User: A histidine on one of the target's loops sits against the framework of this nanobody. The target is a carboxypeptidase-like regulatory domain-containing protein from Chitinophagaceae.

Target sequence: MQNKQLLFVLLILFFSSRGIAQADSRTLTGIVTTEHGTPIEGVSVQIKGKRYFSGSQADGIYYIPVKESDSVLVFRYAGYNTQEVKITGEREYNISLRKKTPQFASSFR

Starting nanobody: QVQLVESGGGLVQAGGSLRLSCAASGFTSSIFLMAWYRQAPGKEREWVAAIQVKSGDTKYADSVKGRFTISRDNAKNTVYLQMNSLKPEDTAVYYCYVVVRGIYWGQGTQVTVSA

The two are predicted to dock like this:
């Protein structure tokens, strides 16, 4: 009885601690900053064509799991130009976002 | 150990020039961006200039455009700030600023511009 319970607990802990969903994915990371180098919190980081997204943290650092078939990261933040970055096999992608140039409201309604 | 060593500060007359240097060492990852910030007494620290390492793209605060030039040594992780046509309002402690995946500040170098 005790040996069967111990073996079952060890099997559960073993599966839980090893993380099963790693077969065909990897995690990309980097920092998102202004052109001045200031970290930006809350930048949307998304795989192009997919609904899933991650966000940059208070230090500007983000993490996003990707599959081998994924090819483009999209960085969005209000008031800044959206930037697309090709995934080239590296794990670290550091990005500066450029503020949008203001346009006069007479051109838009 | 990560180290940022600033040099080139000092006292100069208005209209004069100074060249600041910041040597970065001990980083295990590629530097993404290098910049200069400054802080005058009683004021908030403000951005002055930045350079993106891979592209070489540079940006300047409006108050220094045409007078200051940021550059780096391709062979070393060293960034420079050439400051020309200095004005008393440029008086500040100038800080080196390095972005990798994380933020690193130098300890600062004093620049004083007398009238």

How do they meet?

Expert: All structures and binding changes here come from computer prediction, not experiment. Numbering is sequential along each chain, rather than by an antibody scheme.

That histidine, target H36, lies against binder W47 and A50, while binder Y37 hydrogen-bonds to its backbone. The nanobody's CDR loops reach the neighboring E35 and G37 and the target's strands around I31, I61 and I95.

User: What does I103T do in the binder's CDR3?

Expert: It is predicted to boost binding. Threonine rests on target P39 as isoleucine does, and binder V99 gains contact with target G37. The smaller side chain may let the loop settle closer. This mutant becomes the current lead.

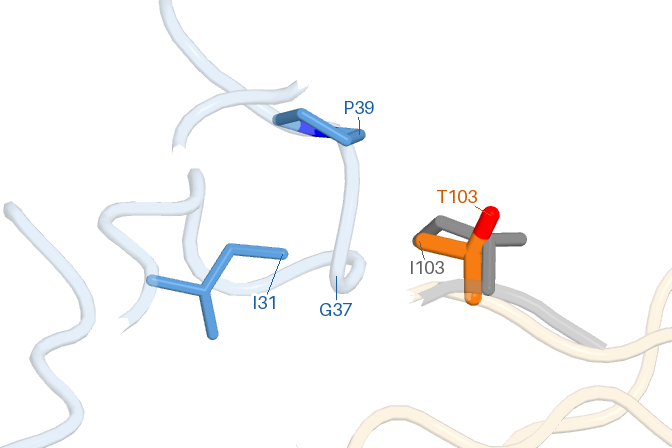
I103T near target I31, G37 and P39, with the old side chain gray, the new one orange and target residues blue. Only one of the repeated predictions is pictured each time, with dashes for its possible hydrogen bonds; the description keeps to bonds found in a majority of the models.

User: And Y97T, also in CDR3?

Expert: The modelled interaction gets much weaker. Tyrosine lies against target G37 and hydrogen-bonds to its backbone, whereas the mutant has no reliable placement. Threonine keeps a hydroxyl but probably lacks the reach, so Y97 stays.

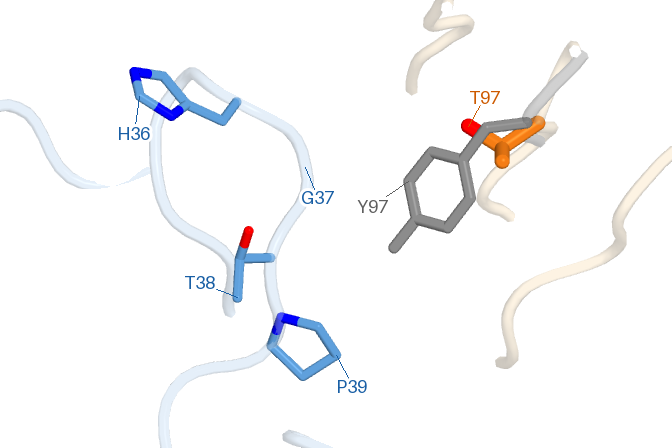
Y97T beside target H36, G37, T38 and P39.

User: What about R101Y, further along that loop?

Expert: It is predicted to be very damaging. Tyrosine still touches target T29, G30 and I61 and hydrogen-bonds to Y63, even adding a bond to T29. However, arginine's packing and salt bridge with target E92 disappear, suggesting that a neutral ring cannot replace a flexible, positive side chain here.

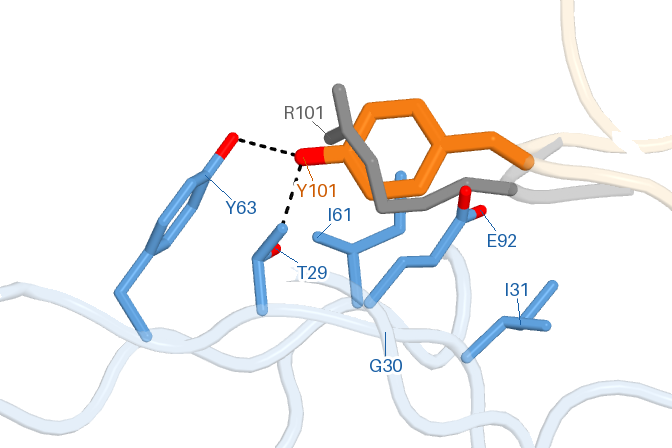
R101Y among target T29, G30, I61, Y63 and E92.

User: How does F32Y fare in CDR1?

Expert: It is predicted to diminish binding sharply. Phenylalanine lies across target N94, I95 and S96, but with tyrosine the complex is uncertain. The added hydroxyl may be hard to accommodate against that strand.

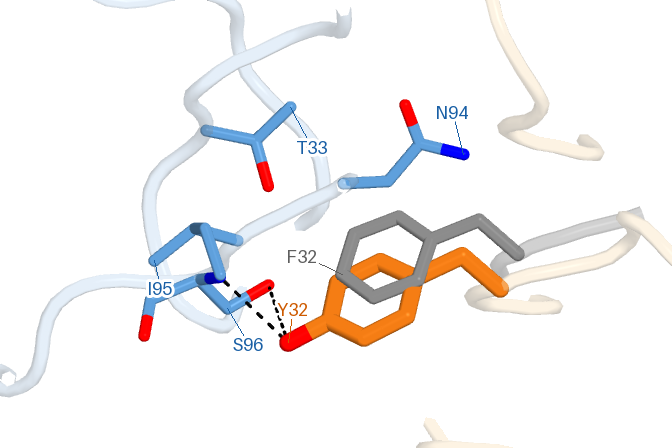
F32Y facing target N94, I95 and S96.

User: Suppose Q52E in CDR2 comes with R101W.

Expert: The modelled interaction gets far weaker, with no dependable pose. In the current lead, Q52 only grazes target S96, while R101 pairs with target E92. Adding a negative charge and removing a positive one could both be unfavorable at this acidic site, but their effects can't be separated.

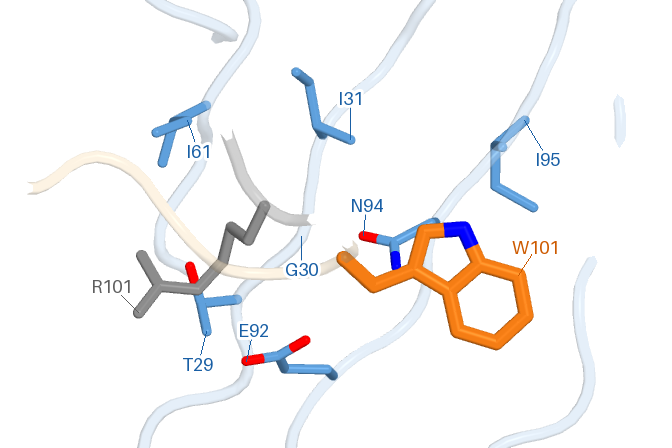
R101W overlaid on the earlier design's pose, near target T29, I61 and E92.

User: What about L33M in CDR1 with Q52K?

Expert: The pair is predicted to be advantageous. Methionine keeps leucine's contact with target G37 and trades H36 for E35. Lysine hydrogen-bonds to target S96 and forms a salt bridge with E35, while binder K59 loses its own bridge there. A positive charge plausibly suits this spot, though either change could contribute. Both enter the current lead.

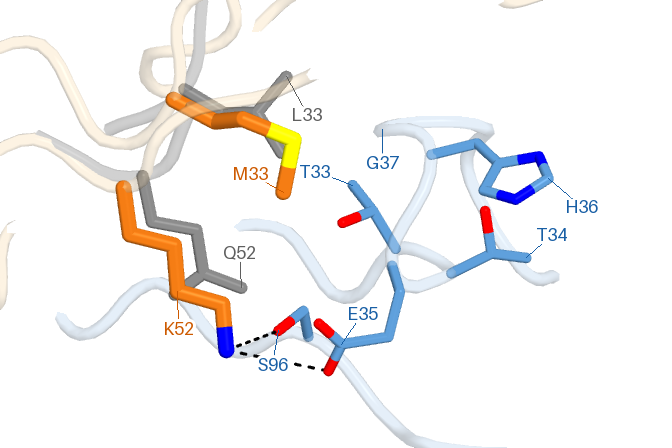
L33M and Q52K near target E35, H36, G37 and S96.

User: And K54Q in CDR2 with R101L?

Expert: Together they are predicted to diminish binding. Glutamine gives up lysine's salt bridge to target E90 and finds no stable partner. Leucine still touches target G30, I61 and E92, but cannot supply arginine's salt bridge or its hydrogen bonds to T29 and Y63. Either loss could be responsible, and neither change is kept.

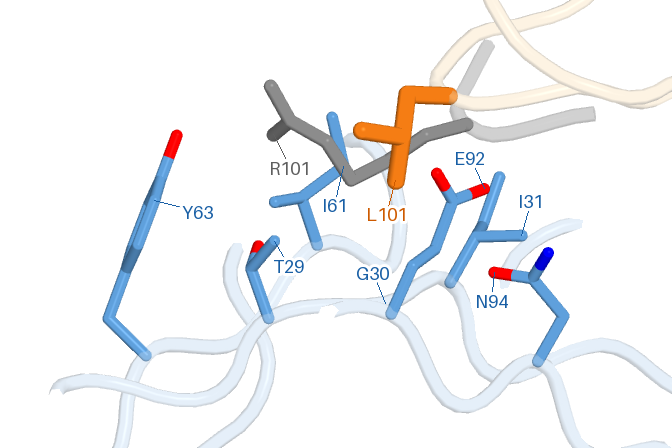
R101L near target T29, G30, I61, Y63 and E92.

User: What happens with F32Y plus K59R in CDR2?

Expert: The modelled interaction gets weaker. Tyrosine retains packing on target N94 and I95 and hydrogen-bonds to S96, while binder K52 loses its bond to that serine. Arginine forms a salt bridge with target E35, which K59 hardly reaches. Tyrosine can therefore be placed here, but the new bonds bring no net gain.

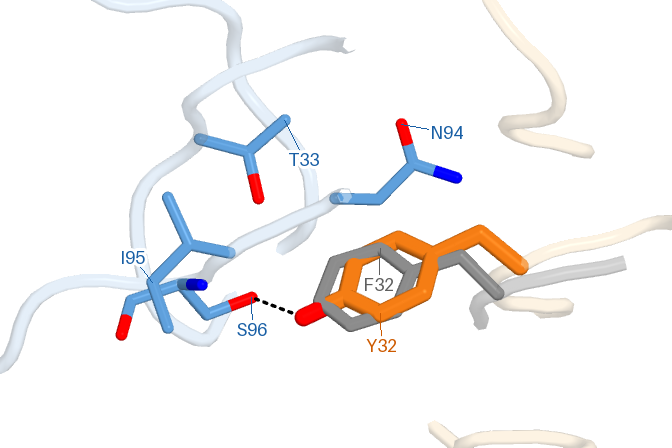
F32Y beside target T33, N94, I95 and S96.

User: How about M33Y?

Expert: It is predicted to be highly damaging. Methionine fits against target E35 and G37, whereas the tyrosine mutant finds no convincing pose. A rigid ring may be too bulky beside this loop.

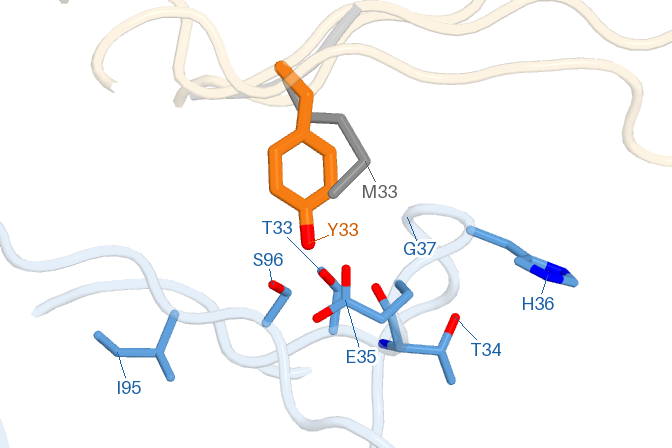
M33Y overlaid on the earlier design's pose, beside target E35, H36 and G37.

User: And F32Y combined with K52G?

Expert: This is predicted to diminish binding greatly, leaving the pose unresolved. Glycine has no side chain to replace lysine's bonds to target E35 and S96, and the ring lying on target N94 through S96 is altered too. F32Y is already unfavorable alone in an earlier lead, so glycine's share is unclear.

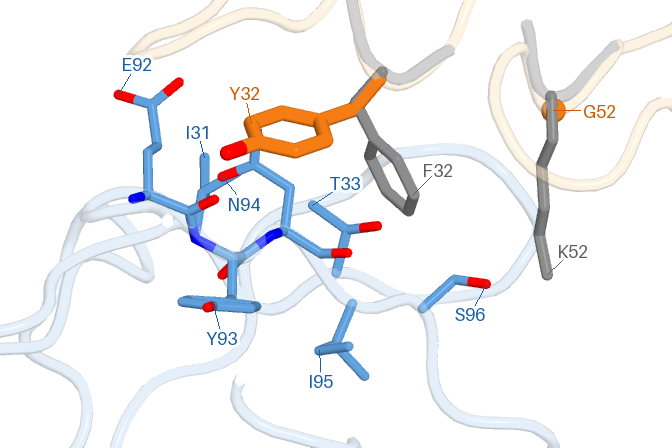
F32Y and K52G overlaid on the earlier design's pose, near target N94, I95 and S96.

User: What about M33I with V100S in CDR3?

Expert: The modelled interaction weakens greatly, and no trustworthy pose emerges. M33 contacts target E35 and G37, while V100 only brushes target I31 and N94. Isoleucine branches next to the backbone and might fit the loop poorly, though this pair alone can't establish that.

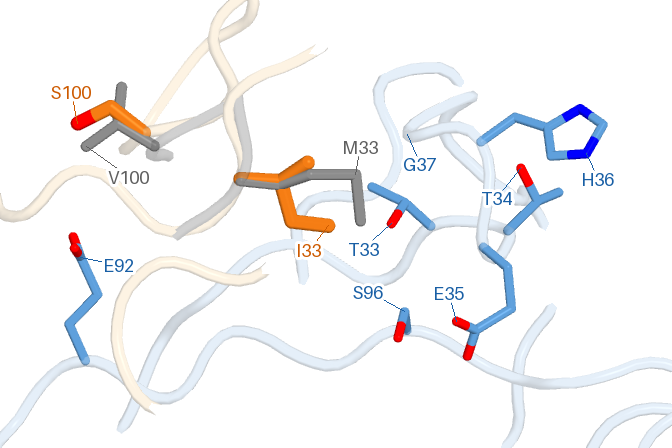
M33I and V100S overlaid on the earlier design's pose, near target E35, G37 and E92.

User: And V100H with T103I?

Expert: They are predicted to be severely damaging, with the binder's placement uncertain. Restoring isoleucine against target P39 undoes an earlier gain, and histidine adds a ring where valine only skims target I31 and N94. Both may hinder the seating of CDR3.

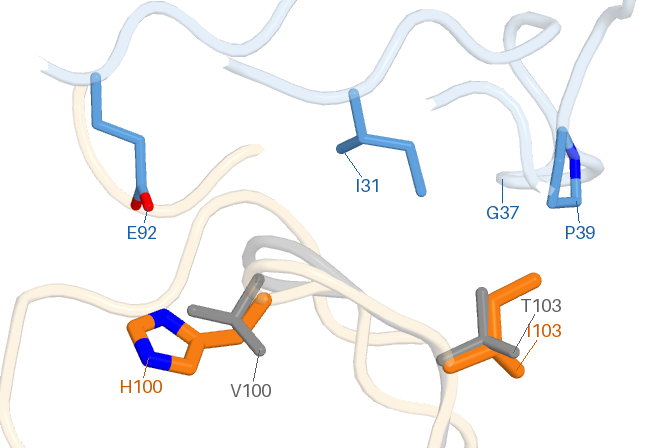
V100H and T103I overlaid on the earlier design's pose, near target I31, P39 and E92.

User: What do S29K and F32Q do in CDR1?

Expert: They are predicted to diminish binding steeply. Serine has little contact with target E92, and without a credible pose there is no evidence that lysine pairs with it. Losing the aromatic face on target N94, I95 and S96 is a plausible cause, although untested alone.

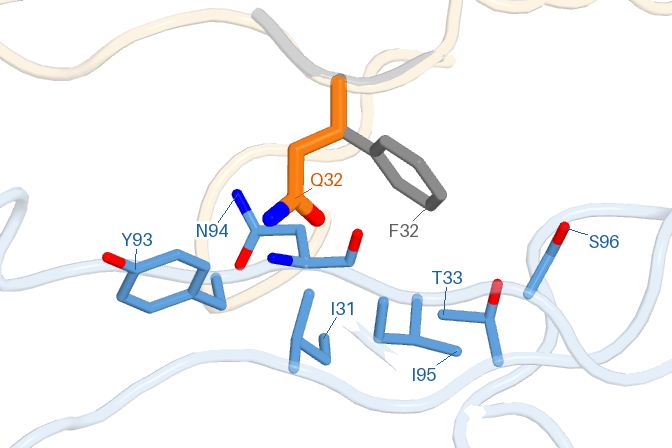
F32Q overlaid on the earlier design's pose, facing target N94, I95 and S96.

User: How about M33L with V100S?

Expert: The modelled interaction gets stronger, making this the current lead. Leucine keeps contact with target G37 but not E35, and serine just grazes target I31. Binder S30 gains a hydrogen bond to target E92, while R101 loses packing on target T29, G30 and E92. These shifts don't clearly explain the gain.

The M33I mutant also carries S100, so that comparison isolates position 33: leucine's shape appears to suit it far better than isoleucine's.

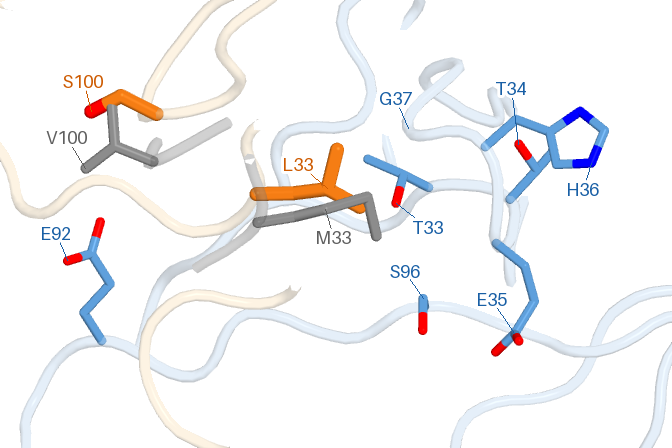
M33L and V100S near target E35, G37 and E92.

User: And S100G?

Expert: It is predicted to be very damaging. Both residues make only glancing contact with target I31, so the contacts offer no explanation. Glycine may leave CDR3 too flexible.

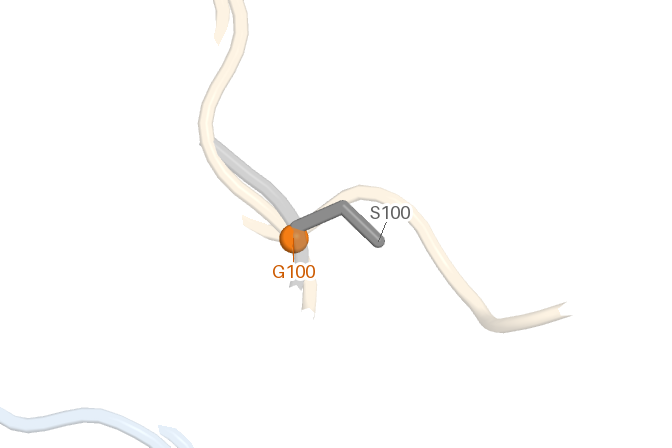
S100G, with no target residue close enough to be drawn.

User: What about S29Y with G102P in CDR3?

Expert: The modelled interaction becomes much weaker, with no settled pose. S29 sits at the fringe of target E92, and G102 at the fringe of target I31. Tyrosine adds bulk and proline restricts the backbone, so either might disturb its loop.

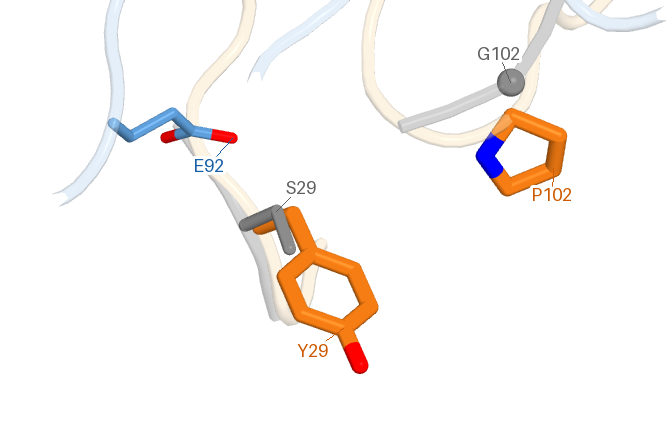
S29Y and G102P overlaid on the earlier design's pose, near target E92.

User: And S30G with L33R?

Expert: The pair is predicted to diminish binding heavily, and the pose is unreliable. Glycine removes the hydroxyl available to bond with target E92, while arginine puts a long, charged group where leucine meets target G37. Either could be costly, despite the acidic target E35 nearby.

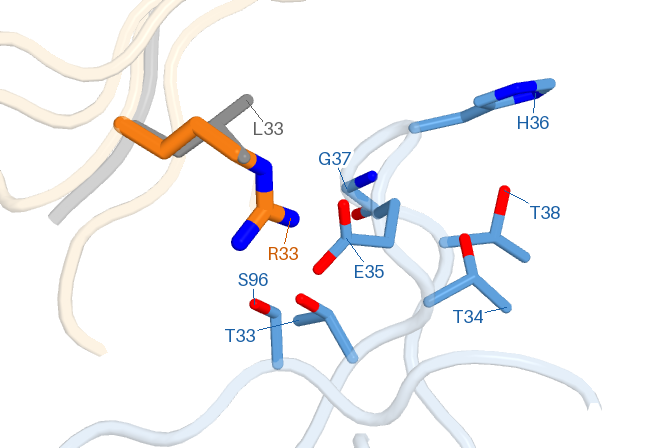
L33R overlaid on the earlier design's pose, beside target E35, H36 and G37.

User: What does Y97V do?

Expert: It is predicted to be strongly damaging, leaving no clear pose. Valine can't reproduce tyrosine's side-chain hydrogen bond to the backbone of target G37, and it offers less packing surface. As with threonine, a short side chain seems inadequate.

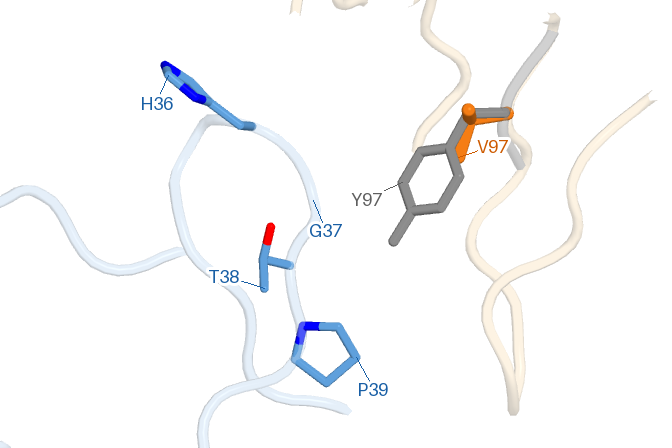
Y97V beside target H36, G37, T38 and P39.

User: Which design comes out best overall?

Expert: The one carrying Q52K, V100S and I103T, with position 33 back at leucine. It is predicted to bind far better than the starting nanobody, and its interface is modelled with confidence.

Its sequence: QVQLVESGGGLVQAGGSLRLSCAASGFTSSIFLMAWYRQAPGKEREWVAAIKVKSGDTKYADSVKGRFTISRDNAKNTVYLQMNSLKPEDTAVYYCYVVSRGTYWGQGTQVTVSA

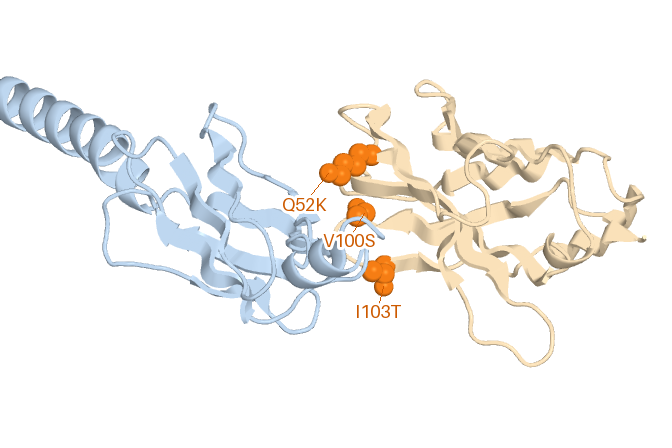
The whole final complex, with the target pale blue, the binder pale orange and side chains that differ from the start as orange spheres.

User: So what does this target want from a binder?

Expert: The predictions favor close packing around the target's H36 and G37. Binder Y97 supplies a ring and a backbone hydrogen bond, with L33 and V99 alongside. Framework Y37 and W47 hold target H36, though neither is varied here. Against target N94 through S96, phenylalanine is preferred at binder position 32.

Charged and polar groups complete the interface: binder R101 bonds to target T29 and Y63 and rests on I61, K52 bonds to S96, K54 pairs with E90, K59 pairs with E35, and S30 bonds to E92. The favored CDR3 also has small polar residues, serine at 100 and threonine at 103, the latter against target P39.

The predictions argue against short side chains at binder position 97, tyrosine at 32, 33 or 101, isoleucine at 33 and glycine at 100. Every mutant that replaces R101 fares worse, and an extra hydrogen bond or salt bridge does not guarantee stronger predicted binding.